# Mutating a minibinder against a TerD domain protein

A tyrosine on a target loop, with aspartates and a glutamate nearby, is the landmark of this site. The target is a TerD domain-containing protein from Erysipelotrichaceae, and the binder is a three-helix design of 65 residues.

Target sequence: MFLDLNKGMTLDLVKEDGQNLHKVDVGLAWDPANTGKDVDLDLSAFFLHRGRVLSLDDVMYYKASPAAACFRYAEYSGDSRDGSEADGDDPDEFIKVDLDRIPADIDRIAFVVTIYDALRSNQTFGVVRSLVKIEDGVKGKNLATYRLNTDNSVDTAFIIGELVRENRGWSFKGIAEGRDGDLNDLLRLYS

Starting binder: QSEEARAFIRRYRARYGDTPEVREEAERKAGYRDRLRERMNDPDMPDGPDGLTLRQYWEKLKSQQ

Structure prediction before any mutation:
């Protein structure tokens, strides 16, 4: 539960040089830090072909079609959003990727966080305590942890990092870059 | 408040205790879950402030290439 875990800690970045990843779990959780208004964060993934999105079938986000190709090798926030099997540390949104099933022409996977309707609501990551965790889905080892309200307090979008296909499998490259904009702007960046 | 939200709140409070702080957090998370379901079920609701869904924005980008 983030109520117990928010210790005001800085971001930890873990680089996994040479490690071959098979499954990766990305989790996002938040609670309001100091506002009376609700803040809705969204976790999304772009599955990239030579660094670019070729189709909305390659974008995993809250309105993605259940028939989109990315659901063949990744799982989005479905069953755990109703809380039926949630435990205390479950994220509010998650994406789980089976890297062994990803088609060969997808060479990168970008993970991003956006604030829904941020411009209209005039909200940034500074008004919400939020935590992003990236884990090795087989070993359960933490690969990276980011707290957006301390390092990206004026931003409305955040590029967490990328999974990158290499000669002998996949590695994680942390980016941790805050930006202005929304999911549309991030889609443009990767188009 | 939906039945799904009420069930979530019960599970959350059972897990984390029944304090005012936990109850408040459970209500806020349940509210998010209801708003997300509403967004998911409305294909014309914009995904951002410019009035476009992501699909509409993608189509706009493709038409410019």
């Amino acid at each position: 539960m983030f109520l117990d875990l928010n210790k005001g800690m800085t971001l930890d970045l873990v680089k996994e040089d040479g490690q071959n990843l098979h499954k990766v779990d990305v989790g996002l959780a938040w609670d309001p830090a100091n506002t009376g208004k609700d803040v809705d964060l969204d976790l999304s993934a772009f599955f990239l072909h030579r660094g670019r999105v070729l189709s909305l079938d390659d974008v995993m986000y809250y309105k993605a079609s259940p028939a989109a190709a990315c659901f063949r090798y990744a799982e989005y926030s479905g069953d755990s959003r109703d809380g039926s099997e949630a435990d205390g540390d479950d994220p509010d949104e998650f994406i789980k990727v089976d890297l062994d099933r990803i088609p060969a022409d997808i060479d990168r996977i970008a993970f991003v966080v956006t604030i829904y309707d941020a411009l209209r609501s005039n909200q940034t990551f500074g008004v919400v305590r939020s935590l992003v965790k990236i884990e090795d889905g087989v070993k359960g080892k933490n690969l990276a942890t980011y707290r957006l309200n301390t390092d990206n307090s004026v931003d409305t979008a955040f590029i967490i990092g990328e999974l990158v296909r290499e000669n002998r499998g996949w590695s994680f490259k942390g980016i941790a870059e805050g930006r202005d904009g929304d999911l549309n702007d991030l889609l443009r960046l990767y188009s | 408040q939906s039945e799904e939200a009420r069930a979530f709140i019960r599970r959350y409070r059972a897990r984390y205790g029944d304090t005012p702080e936990v109850r408040e957090e459970a209500e806020r998370k349940a509210g998010y879950r209801d708003r997300l379901r509403e967004r998911m079920n409305d294909p014309d609701m914009p995904d951002g402030p410019d009035g476009l869904t992501l699909r509409q924005y993608w189509e706009k980008l493709k038409s410019q290439q």

All structures and binding effects here are model predictions, not experimental findings.

At the start, binder helix 2 runs from target Trp30 to that tyrosine, Tyr62. The following loop passes target Lys63, and helix 3 rests against target Leu56 and Leu187. Each mutant is built from the current lead, initially the starting binder, and compared with it.

## Glutamate 25 to proline

Changing glutamate 25 to proline is predicted to bind worse than the current lead. Glu25, in helix 2, sits near the like charge of target Asp31, whereas proline makes no steady contact. The pose shifts: binder Arg23 gains a salt bridge to target Asp38, and binder Tyr16 leaves target Gly88. Proline lacks the backbone NH a helix uses, which probably costs more than removing the repulsion gains.

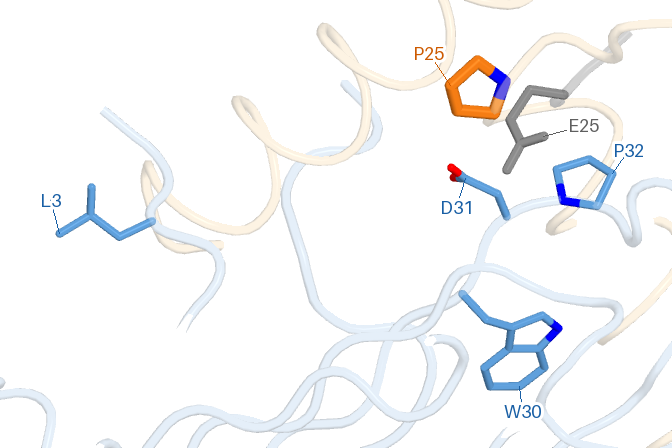
Glutamate 25 to proline, with the old side chain gray, the new one orange, and target residues including Trp30, Asp31 and Pro32 blue. Here and below, any dashes link polar atoms that lie close in one sampled model; the description keeps to bonds found in a majority of the models.

## Glutamate 21 to threonine

Glutamate 21 to threonine is a predicted regression. Neither side chain at this helix 2 position holds a target contact, yet the binder moves. Its Phe8 meets target Leu131, Lys133 and Thr145, while its Tyr16 and Lys29 lose target Gly88 and Asp92, respectively. Direct contacts don't explain the shift, though threonine's lower helix propensity may contribute.

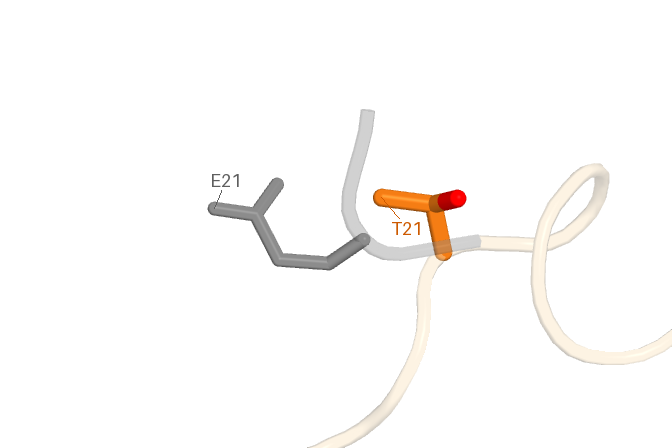
Glutamate 21 to threonine, with no target residue close enough to draw.

## Aspartate 47 to asparagine and aspartate 50 to leucine

Checked in silico, aspartate 47 to asparagine with aspartate 50 to leucine looks like a large downgrade. In the binder loop, Asp47 hydrogen bonds to target Tyr62 and pairs with Lys63, while Asp50 hydrogen bonds to target Asn184 near Asp182. The mutant cannot be placed confidently. Asparagine gives up the charge and leucine the side-chain hydrogen bond, so either could be responsible.

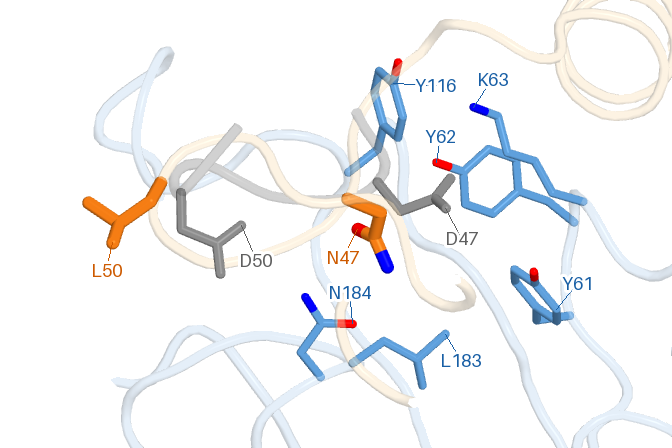
Aspartate 47 to asparagine and aspartate 50 to leucine, near target Tyr62, Lys63 and Asn184.

## Leucine 36 to glutamate

Should leucine 36 become glutamate, the target is expected to be held far more weakly. Leu36 in helix 2 leans on target Tyr62, and with glutamate no reliable binding arrangement emerges. Target Glu93 is nearby, so the likely problem is adding negative charge to an already acidic neighbourhood.

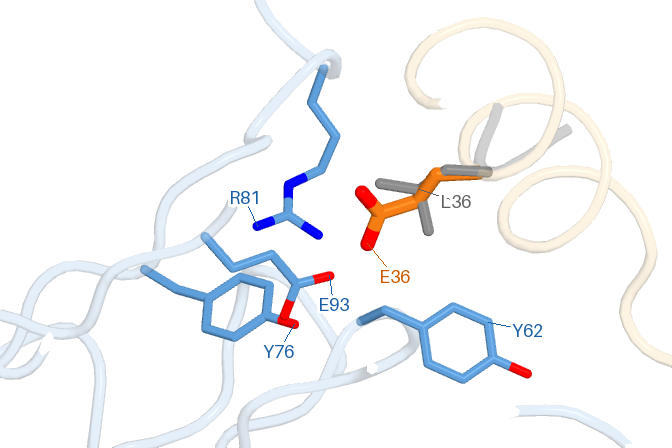
Leucine 36 to glutamate, with target Tyr62, Tyr76, Arg81 and Glu93.

## Arginine 11 to serine and proline 49 to aspartate

Against the current lead, arginine 11 to serine with proline 49 to aspartate is predicted to be better. Serine gives up the helix 1 arginine's packing and hydrogen bond with target Gly83. In the loop, Pro49 touches target Leu119 and Asp182; Asp49 keeps Leu119 and hydrogen bonds to Asp182 through its own backbone, which proline cannot do as a donor.

That bond may outweigh the like charges of target Asp117 and Asp182 and the lost packing of binder Asp47 against target Tyr62, but this mutant isolates neither mutation. Both carry forward.

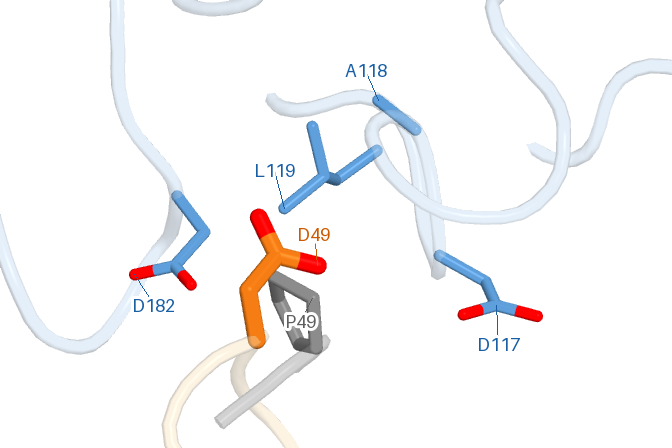
Proline 49 to aspartate, with target Asp117, Ala118, Leu119 and Asp182.

## Arginine 39 to tryptophan

Arginine 39 to tryptophan is a large computed regression. From helix 2, Arg39 forms a salt bridge with target Asp42 and lies against Tyr62 and Tyr116. The tryptophan mutant has no dependable pose. Its rigid, neutral ring presumably cannot replace a side chain that both packs against aromatics and reaches a carboxylate.

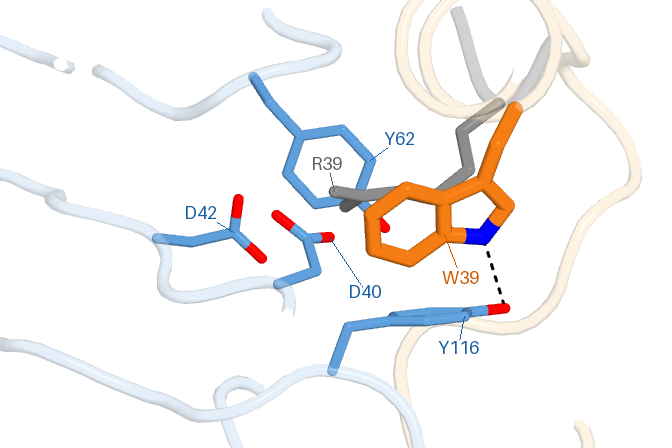
Arginine 39 to tryptophan, with target Asp40, Asp42, Tyr62 and Tyr116.

## Methionine 40 to tryptophan

In the model, methionine 40 to tryptophan looks like a major downgrade. Met40 in helix 2 touches target Tyr62, and tryptophan extends this to Tyr76, Gly78 and Arg81. Elsewhere, binder Tyr32 rearranges its contacts, binder Lys29 loses its salt bridge to target Asp92, and binder Tyr16 loses its hydrogen bond to target Gly88. The extra bulk seems to buy local contact by disturbing the wider interface.

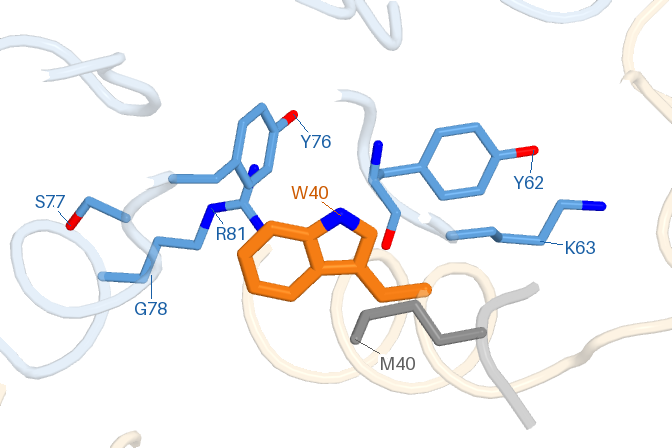
Methionine 40 to tryptophan, near target Tyr62, Tyr76, Gly78 and Arg81.

## Threonine 53 to glutamine

If threonine 53 is changed to glutamine, predicted binding is far weaker. Thr53 only grazes target Lys63 and Asn184, yet the mutant's placement becomes uncertain. Those contacts explain little. Threonine often caps the start of a helix, so this loop residue may help set up helix 3.

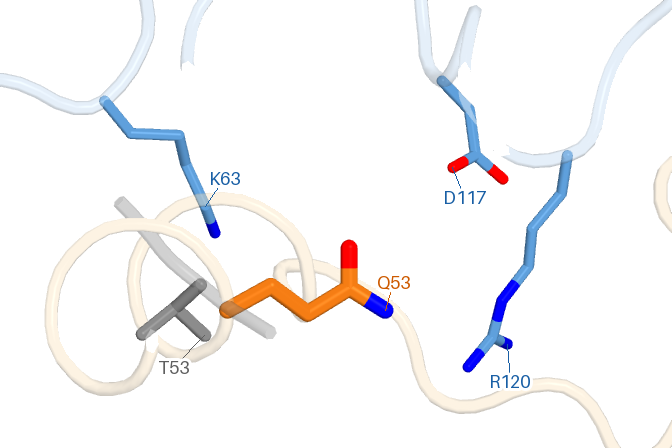
Threonine 53 to glutamine, with target Lys63, Asp117 and Arg120.

## Tyrosine 12 to tryptophan

Tyrosine 12 to tryptophan is modelled as far worse than the current lead. Tyr12 in helix 1 has no stable target contact, while tryptophan reaches target Gly27, Ala29, Leu131 and Lys133. The pose shifts, and binder Tyr16 loses its hydrogen bond to target Gly88. The new patch may draw the binder out of a more favorable orientation.

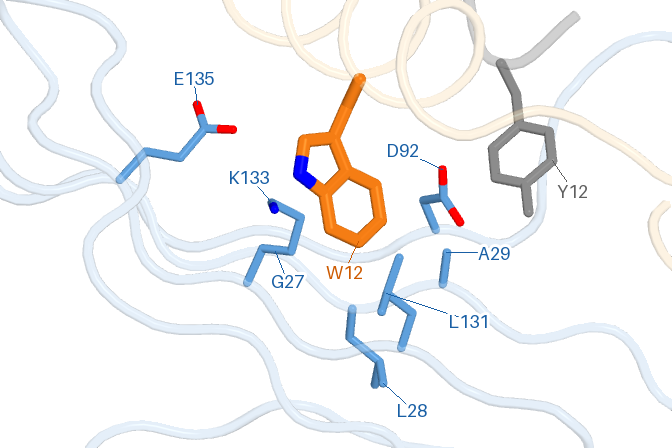
Tyrosine 12 to tryptophan, with the old binder laid onto the new pose, near target Gly27, Ala29, Leu131 and Lys133.

## Methionine 45 to alanine

Methionine 45 to alanine brings essentially no predicted change. This loop residue hydrogen bonds to target Lys63 through its backbone, and alanine does the same, which probably explains the tolerance. Binder Asp47 regains packing against target Tyr62, while binder Pro46 and Asp50 lose hydrogen bonds. The current lead keeps methionine.

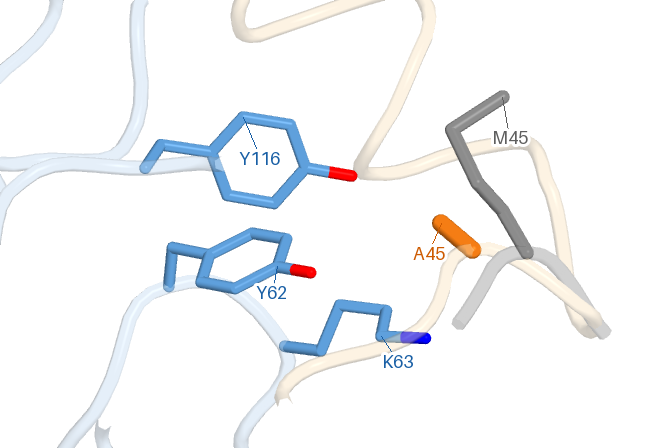
Methionine 45 to alanine, with target Tyr62, Lys63 and Tyr116.

## Aspartate 47 to histidine and leucine 54 to lysine

Computationally, aspartate 47 to histidine with leucine 54 to lysine looks like a severe downgrade. Binder Asp47 engages target Tyr62 and Lys63, and Leu54 in helix 3 nestles among target Leu56, Tyr61, Leu183, Asn184 and Leu187. No convincing complex is predicted for the mutant. Losing the salt bridge and putting a charge into a mostly hydrophobic patch are both plausible causes.

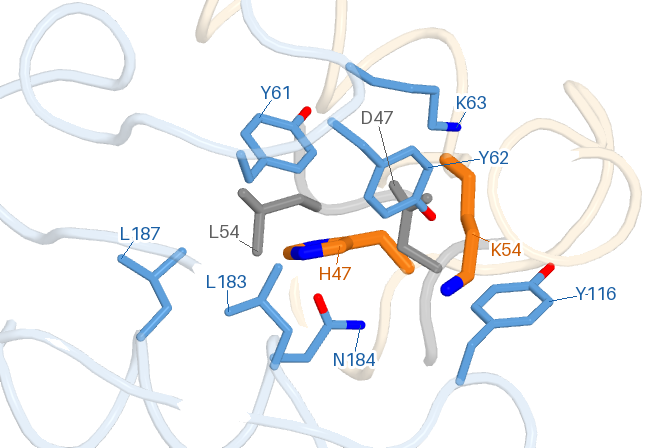
Leucine 54 to lysine and aspartate 47 to histidine, laid onto the earlier design's pose, near target Tyr61, Tyr62, Lys63 and Leu187.

## Glycine 48 to arginine

Should glycine 48 become arginine, the modelled hold on the target is much weaker. Gly48 just brushes target Asp182 and Asn184; arginine packs against both and forms salt bridges with Asp182 and Asp185. However, binder Asp49 and Asp50 lose their hydrogen bonds to target Asp182 and Asn184. Glycine may allow a loop shape worth more than the new charge pairs.

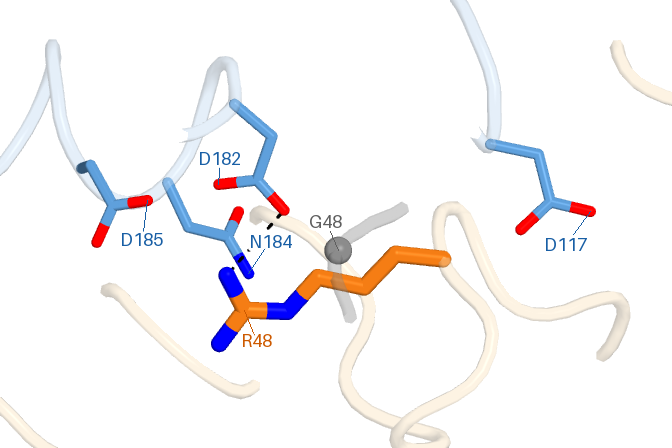
Glycine 48 to arginine, with target Asp117, Asp182, Asn184 and Asp185.

## Leucine 36 to lysine

Leucine 36 to lysine is predicted to bind better than the current lead. Lysine keeps leucine's contact with target Tyr62 and adds salt bridges to Asp42 and Glu93 and a hydrogen bond to Tyr76. Binder Lys29 also gains a hydrogen bond to the backbone of target Trp30.

Given the result with glutamate here, charge is the likely explanation: lysine's hydrocarbon stem can still pack, while its amine complements the acids. This mutant becomes the current lead.

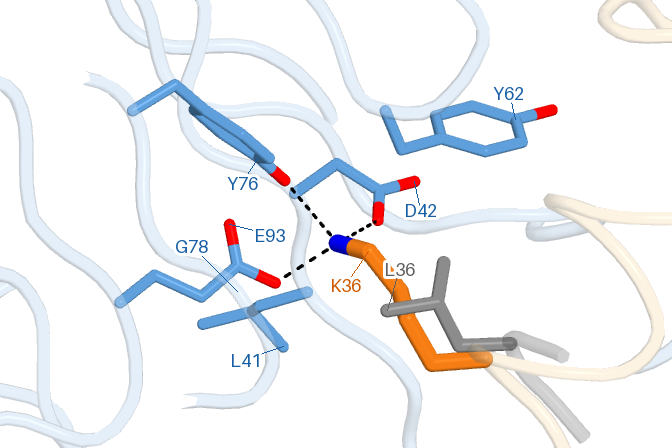
Leucine 36 to lysine, near target Asp42, Tyr62, Tyr76 and Glu93.

## Serine 11 to tyrosine and tyrosine 32 to alanine

Serine 11 to tyrosine with tyrosine 32 to alanine leaves predicted binding about unchanged. Ser11 hardly reaches target Gly83, whereas tyrosine lies along Arg81, Asp82 and Gly83 and hydrogen bonds to Asp90. In helix 2, alanine surrenders Tyr32's hydrogen bond to target Glu93 and most of its packing against Trp30 and Asp40. A gain may be cancelling a loss, though neither is tested alone. Neither mutation is kept.

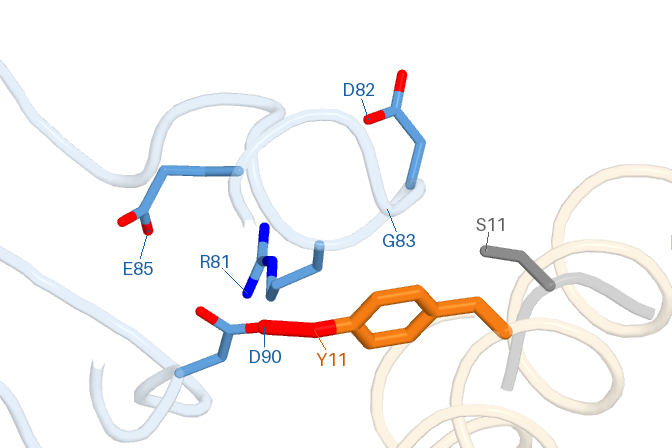
Serine 11 to tyrosine, near target Arg81, Asp82, Gly83 and Asp90.

## Serine 11 to arginine

Checked in silico, serine 11 to arginine looks like an upgrade, and it is kept. Restoring the starting residue trades a faint contact with target Gly83 for a faint one with Asp82. Further away, binder Glu25 and Tyr32 gain packing against target Ala33 and Leu41, respectively. The local contacts hardly explain the gain, though longer-range attraction to this acidic loop could contribute.

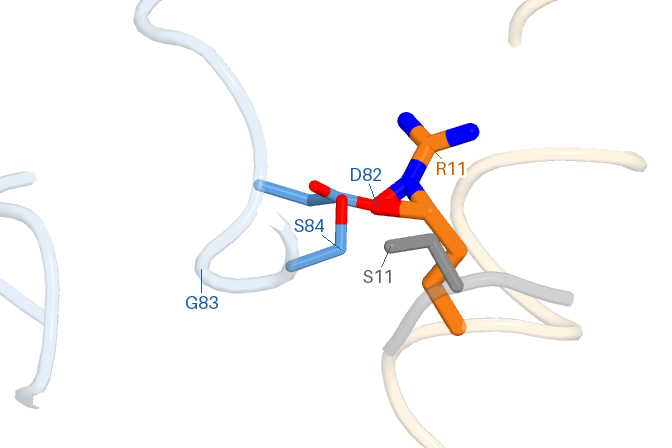
Serine 11 to arginine, with target Asp82, Gly83 and Ser84.

## The resulting design and what the target wants

That last mutant is the best overall, predicted to be far better than the start. Its net mutations are leucine 36 to lysine and proline 49 to aspartate, and its interface is modelled with confidence.

Final binder: QSEEARAFIRRYRARYGDTPEVREEAERKAGYRDRKRERMNDPDMPDGDDGLTLRQYWEKLKSQQ

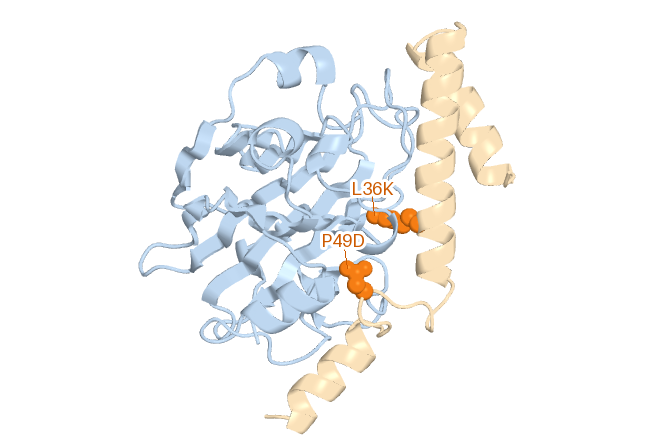
The final complex, with the target pale blue, the binder pale orange, and the side chains that differ from the start as orange spheres.

The predictions favor long, positive side chains along binder helix 2. Arg28, Lys29, Arg33, Arg35, Lys36, Arg37 and Arg39 meet an acidic surface formed by target Asp38, Asp40, Asp42, Asp79, Asp92 and Glu93. Position 36 gives the clearest evidence, preferring lysine to leucine and leucine to glutamate. In helix 1, arginine is preferred to serine at position 11.

In the binder loop, they favor keeping Gly48 and Thr53, a carboxylate at 47 facing target Tyr62 and Lys63, and a backbone NH at 49 for target Asp182. On helix 3, hydrophobic Leu54 and Trp58 cover the patch around target Leu187. The evidence for positions 47, 49 and 54 comes from paired mutations, and that for Trp58 from contacts alone.

The predictions argue against proline at binder position 25, threonine at 21, an acid at 36, and tryptophan at 12, 39 or 40. They also caution against judging a mutation by its new contacts alone, since added packing or salt bridges can come with far weaker predicted binding when the existing interface is disturbed.